# Binder swaps at a methionine-rich site on nucleoid-associated protein A3E81_06930

A methionine lay at the heart of the site on the target, the bacterial nucleoid-associated protein A3E81_06930, amid helices rich in nonpolar side chains. An 86-residue minibinder was varied against this site, with each trial made on the best design so far, called the working design. All structures and binding effects here were computed, and experiments would be needed to confirm them.

Target sequence: MFGDKFNLGNLGNIASLMKNAGKIQEMMKDAQEKLAKVEVMGSAGADAVQIKMNAQGYALSVNIDDAILKEDKIILQDLIAAAINDAAQKIEKEKESMMGGASGMLGGMLGEDNK

Starting binder: SESEESEKEMIRILLNVFKEFREVFKEIGSEEAEKKLEEIKKMIDKLEEALENGTDLSNVIWEAMFMIADLLVKLMKLYKEKKKDQ

Structure prediction before any mutation:
Amino acid sequence: MFGDKFNLGNLGNIASLMKNAGKIQEMMKDAQEKLAKVEVMGSAGADAVQIKMNAQGYALSVNIDDAILKEDKIILQDLIAAAINDAAQKIEKEKESMMGGASGMLGGMLGEDNK
Amino acid sequence: SESEESEKEMIRILLNVFKEFREVFKEIGSEEAEKKLEEIKKMIDKLEEALENGTDLSNVIWEAMFMIADLLVKLMKLYKEKKKDQ
Repeated sequence: MFGDKFNLGNLGNIASLMKNAGKIQEMMKDAQEKLAKVEVMGSAGADAVQIKMNAQGYALSVNIDDAILKEDKIILQDLIAAAINDAAQKIEKEKESMMGGASGMLGGMLGEDNK
Repeated sequence: SESEESEKEMIRILLNVFKEFREVFKEIGSEEAEKKLEEIKKMIDKLEEALENGTDLSNVIWEAMFMIADLLVKLMKLYKEKKKDQ
């Protein structure tokens, strides 16, 4: 047994996960593909800065209104951060909506060996 | 809320899982295992911080689940290599 070979007493969770490693790989690959299809638009300054992001955290595009380029550099920097934060909140909401399937399956695998 | 409490329970479960990974990868001690050990320690910190602050719960859970998939592949590979040496 893997745990016996490494002399570690608290490996019950890892043993359960290793037993289901193929299912976990497939589940997470599917989740990654689905999350990559989720796109949100983060916005700040009445749409002066708009940043499109996917749920995996990649930025897909940035749009900056020409008018904001005339402002102080610090104002632009603040709007960029705010737009990223707005996108991050929208992504978190989408991830919450999608999490139930994956987390439920994982939790079931861990509970199975504790019966 | 129910959602927040359910997420915190999952994070506690994940925290236990990552502590097990920490012990396993620490025991292996190879250069490859040491790189993963650093990632595991950072994930434990993120999970603990999420429990304390109640923020980023969904993001931390997703990140942890993706890392579990990666760690399982690495562990299976290291186990096969050790079995060959015996």

Binder helix 3 placed W62, M65, F66 and A69 around that methionine, target M28. The helix began beside the charged target residues E92, K95 and E96 and ended near target F2 and F6. Binder helix 1 contacted target L11, I14, S103 and L110, among others. Every swap below refers to the binder.

## The ends and flanks of helix 3

Trial 1 made N59D + L75E, where N59 had hydrogen-bonded to target K95 and L75 had rested on target F2. The variant ranked worse. D59 formed a salt bridge with K95, but E75 found no lasting partner. Putting a charge beside a nonpolar patch may have cost more than the salt bridge returned.

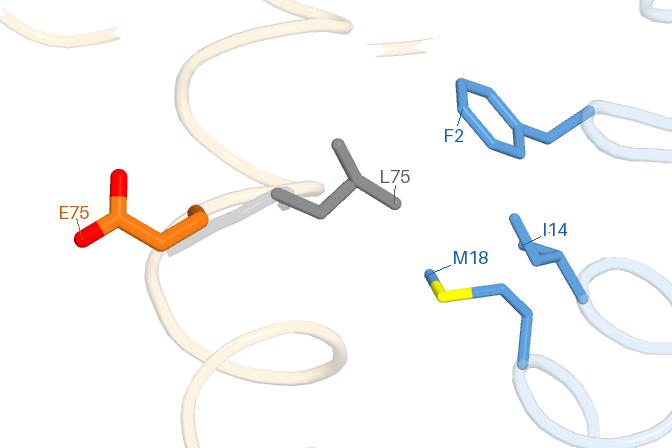
L75E near target F2, I14 and M18, with the old side chain gray, the new one orange and target residues blue. In every panel, a dashed line is a polar contact in that particular model; the text goes by what most predictions agree on, which may be fewer bonds.

In trial 2, V73P + Q86N replaced a valine that grazed target Q25 and a glutamine hydrogen-bonded to target K5. Predicted binding was reduced. Both contacts disappeared and the binder shifted, leaving N86 just within reach of target L11. Proline lacks a backbone amide hydrogen and probably disturbed helix 3.

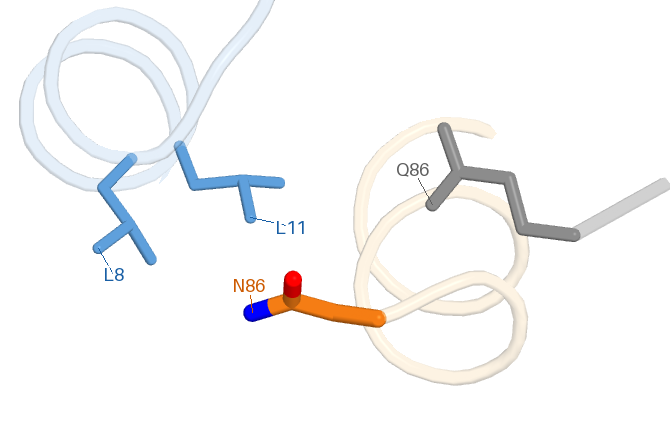
Q86N near target L8 and L11, with the old binder laid onto the new pose.

Trial 3 combined V24L + F66N + Q86L. V24 had touched target F2, L11 and I14, F66 had covered target M28, A31, Q32 and L35, and Q86 had bonded to target K5. The variant scored far below the working design and could not be placed reliably on the target. Trading a broadly packed ring for a small polar amide at position 66 was a plausible cause, though not an isolated one.

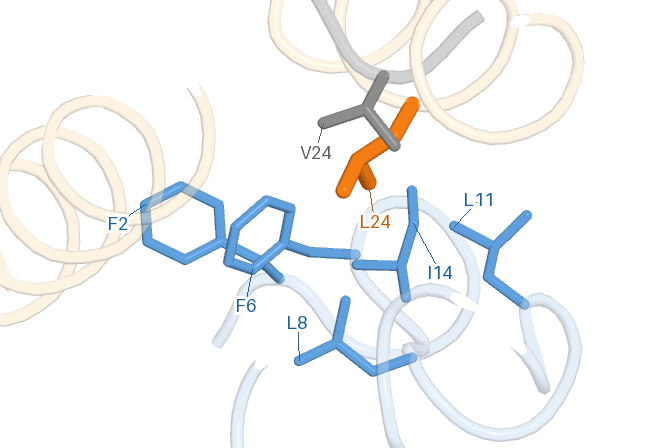
V24L among target F2, F6, L8, L11 and I14.

Trial 4, I28M + M76L, changed the residues lying against target F6 and against target M18 and A21, respectively. Predicted binding was essentially unchanged, and the swaps were not kept. The new methionine met target F2, while L76 retained target M18. Both positions appeared to tolerate another nonpolar side chain of similar size.

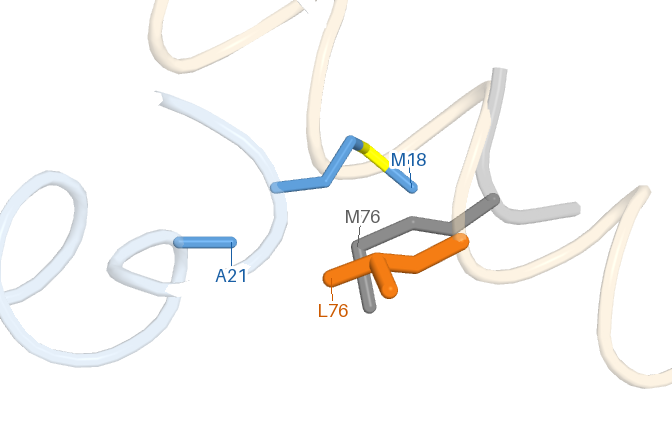
M76L beside target M18 and A21.

Trial 5 introduced S58F + Y79Q, where S58 had touched target E96 and Y79 had leaned on target F2. The pair was predicted to weaken binding. F58 spread across target K95, E96 and M99, whereas Q79 only brushed target M18. The lost ring contact at 79, or excess bulk at 58, may have outweighed the added packing.

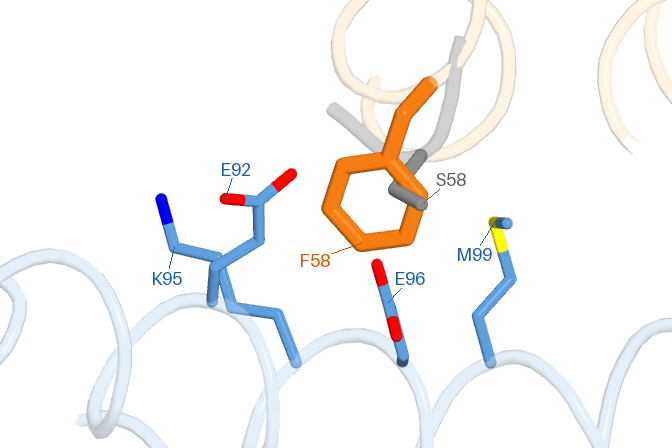
S58F beside target E92, K95, E96 and M99.

## The nonpolar center

Trial 6 made W62M + Q86N. W62 had nestled among target M28, A31, L35, K95, M98, M99 and A102, hydrogen-bonding to the K95 backbone, and Q86 had bonded to target K5. The variant ranked worse. M62 kept only target L35, and N86 scarcely reached K5. Methionine probably could not replace the broad indole ring or its hydrogen-bond donor.

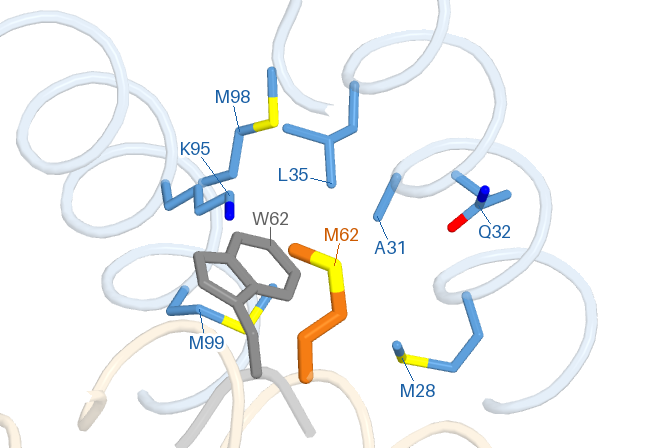
W62M among target M28, L35, K95, M98 and M99.

In trial 7, E7D + L72N + L75R altered both contacting helices. E7 had touched target M99 near the like charge of target E96, L72 had sat among target L17, M18, A21 and I24, and L75 had met target F2. Predicted binding was sharply reduced, and no dependable arrangement of the complex emerged. Polar groups in place of both leucines likely suited this oily surface poorly.

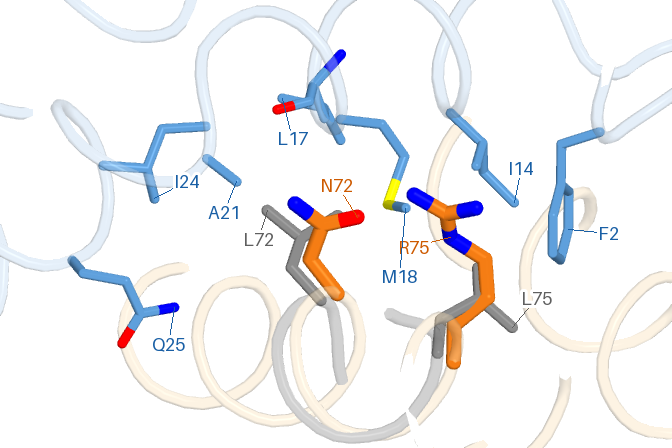
L72N and L75R near target F2, L17, M18, A21 and I24, with the variant laid onto the earlier pose.

Trial 8 tested V17N + W62L + Y79M. V17 had contacted target N13 and L110, W62 had filled the pocket between target M28 and M99, and Y79 had touched target F2. The variant ranked far worse. N17 gained a hydrogen bond to the L110 backbone, but L62 reached only target L35 and M99, and M79 made only glancing contacts. As in trial 6, an underfilled pocket was a likely contributor.

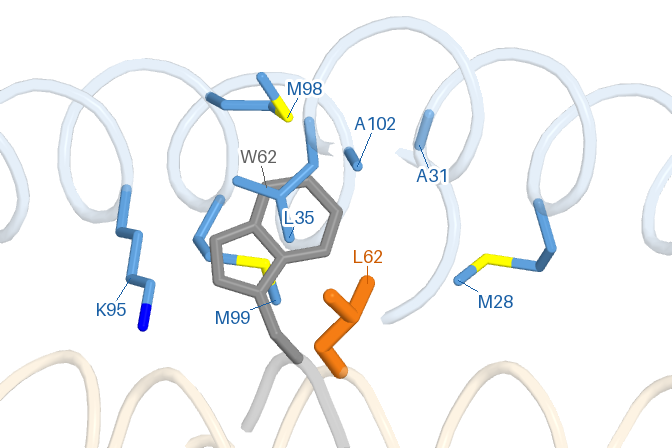
W62L among target M28, L35, K95, M99 and A102.

Trial 9 made E23I + M65L + Y79L. E23 had lacked a steady partner, M65 had spanned target M28, A102, S103 and L106, and Y79 had touched target F2. The variant scored about level with the working design and was not adopted. L65 kept only M28, while I23 gained target L11 and L79 met target F2 and M18. Peripheral gains may have offset a central loss.

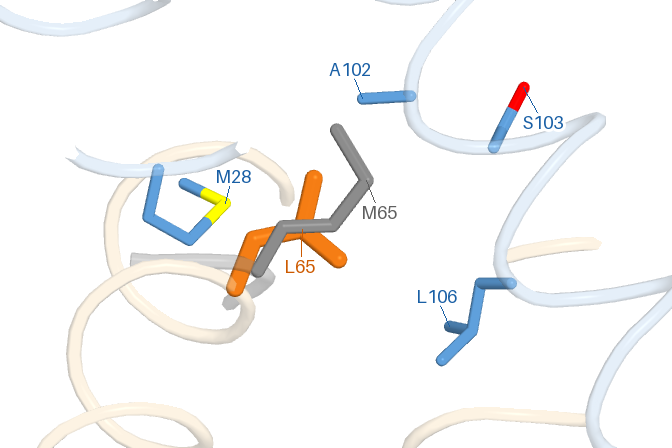
M65L beside target M28, A102, S103 and L106.

## The charged patch and outer contacts

Trial 10 combined T55K + N59T + Y79L. T55 had made no stable target contact, N59 had bonded to target K95, and Y79 had rested on target F2. Predicted binding was improved, and this became the working design. T59 hydrogen-bonded to both target E92 and K95, and binder S58 gained a backbone hydrogen bond with E92. L79 lay against target F2 and F6, while K55 remained without a partner. The richer polar network plausibly helped, although no swap could be credited alone.

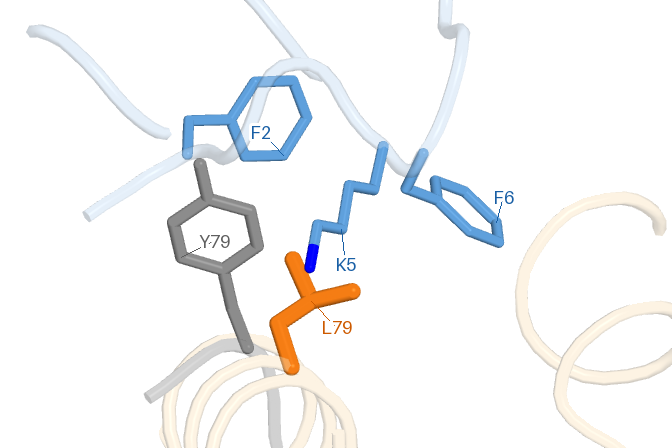
Y79L beside target F2, K5 and F6.

Trial 11 applied M10F + S58A. M10 had touched target S103, and S58 had lain against target K95 and E96, with its backbone bond to target E92. The variant ranked better, and both swaps were carried forward. F10 and A58 kept the same partners, binder I68 gained target L17, and binder T59 lost its backbone bond with E92. These contacts did not clearly explain the gain, though alanine's preference for helices may have steadied the start of helix 3.

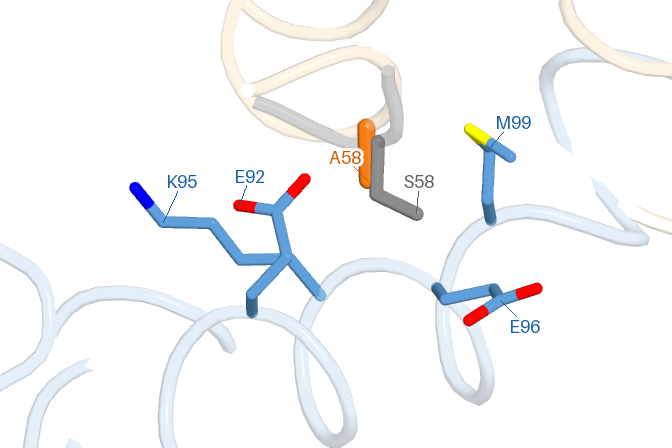
S58A beside target E92, K95, E96 and M99.

## The helical faces and adjoining loop

Trial 12 made E20Y + L72M + L75M. E20 had hydrogen-bonded to target N13 and to the backbone of target N13 and I14. L72 had occupied the pocket lined by target L17, M18, A21 and I24, and L75 by then touched M18. The swaps were predicted to impair binding severely, and the binder's position became uncertain. Tyrosine probably could not reproduce the carboxylate's hydrogen bonds, but the change at 72 may also have mattered.

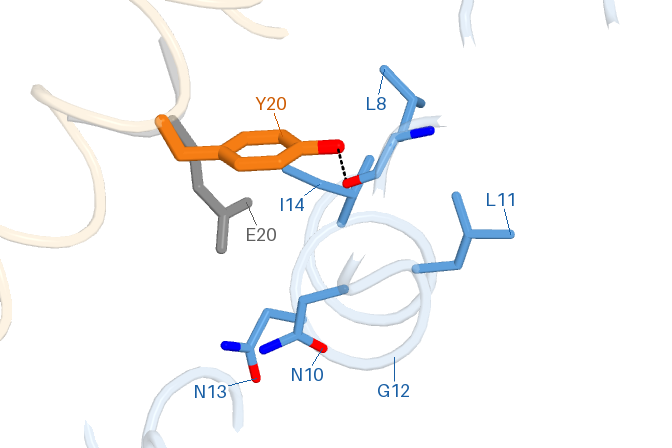
E20Y near target N10, L11, N13 and I14.

In trial 13, F10H + M65K + V73S replaced residues touching target S103, the surface between target M28 and L106, and target Q25, respectively. The variant scored far below the working design, with no trustworthy model of its contacts. All three swaps increased polarity, and burying a lysine charge at 65 seemed especially costly.

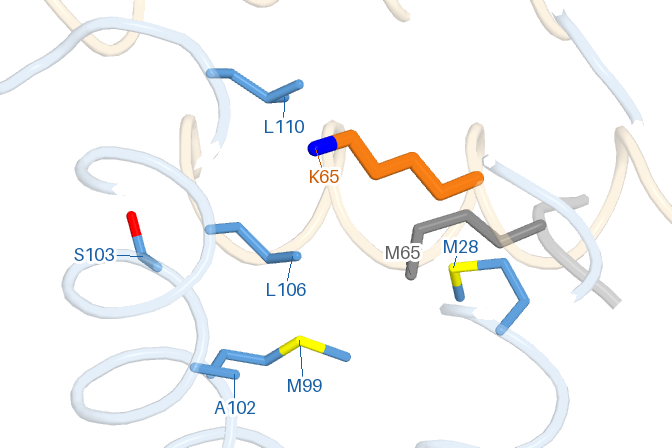
M65K among target M28, M99, A102, S103 and L106.

Trial 14, M65W + F66V, changed two neighbors that shared target M28, with M65 also reaching target A102, S103 and L106, and F66 target A31, Q32 and L35. Predicted binding was greatly reduced. W65 added target I24 and M27 but lost S103, and V66 only skimmed M28 and Q32. Extra bulk at 65 apparently could not make up for the missing ring at 66, and may itself have crowded the interface.

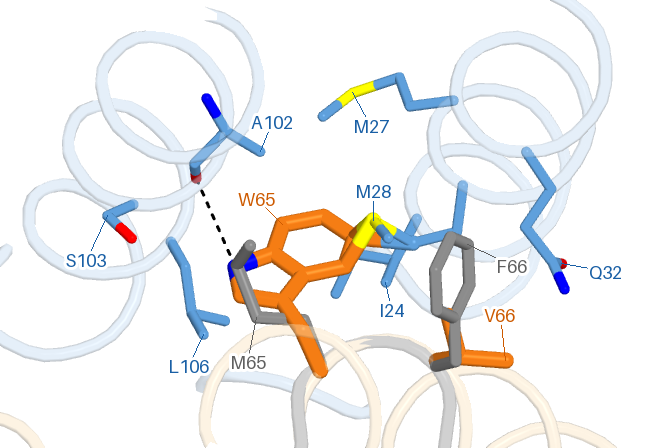
M65W and F66V near target I24, M27, M28, Q32 and L106.

Trial 15 tested F10L + I13L + L72W. F10 had touched target S103, I13 had met target L110, and L72 had fitted among target L17, M18, A21 and I24. The variant ranked far worse, and its placement was unresolved. Since all three swaps stayed nonpolar, shape was the likelier problem, with tryptophan perhaps overfilling the leucine's pocket.

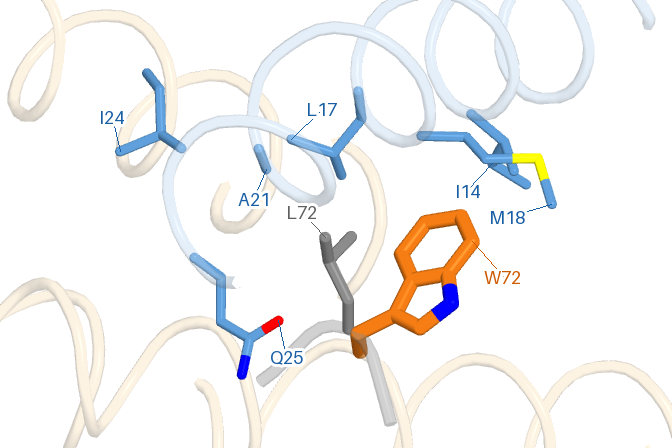
L72W among target L17, M18, A21 and I24.

Trial 16 made D56A + V73N, where D56 had sat near the like charge of target E92 and V73 had rested on target Q25. The pair was predicted to weaken binding greatly. Neither new residue held a target contact, the binder shifted, and binder S3 lost its hydrogen bond to target E96. Any relief of repulsion was apparently outweighed. Asparagine may have unsettled helix 3, as proline seemed to in trial 2, or D56 may have capped that helix.

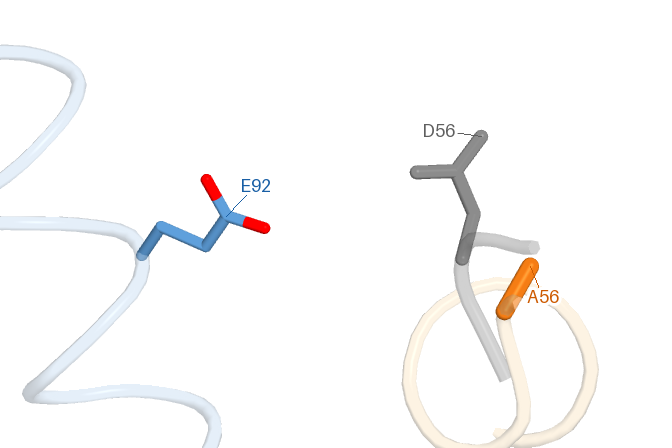
D56A beside target E92.

## The whole interface

The best design was that of trial 11, carrying M10F + T55K + S58A + N59T + Y79L. It ranked far better than the starting binder, and its interface was predicted with confidence.

Final binder: SESEESEKEFIRILLNVFKEFREVFKEIGSEEAEKKLEEIKKMIDKLEEALENGKDLATVIWEAMFMIADLLVKLMKLLKEKKKDQ

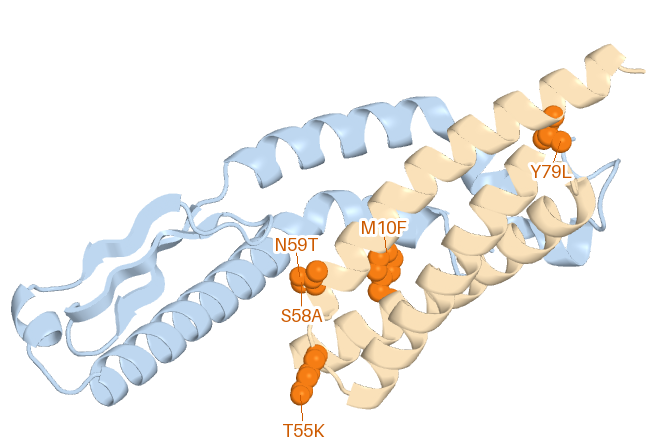
The final complex, with the target pale blue, the binder pale orange and side chains that differ from the start as orange spheres.

The predictions favored a closely fitted nonpolar face on binder helix 3: tryptophan at 62, methionine at 65 and phenylalanine at 66 around target M28, with leucine at 72 against target L17, M18, A21 and I24. Leucine appeared tolerable at binder positions 65 and 76. Because swaps always came in groups, these preferences remained inferences.

Around that core, the favored binder had glutamate at 20 to bond with the target N13 and I14 backbone, and a small alanine at 58 beside a hydrogen-bonding threonine at 59, facing target E92 and K95. It also held phenylalanine at 10, aspartate at 56, valine at 73 and leucine at 79. The predictions disfavored variants with smaller side chains at 62 or 66, charges at 65 or 75, polar or helix-breaking residues at 73, or any tested replacement of binder L72.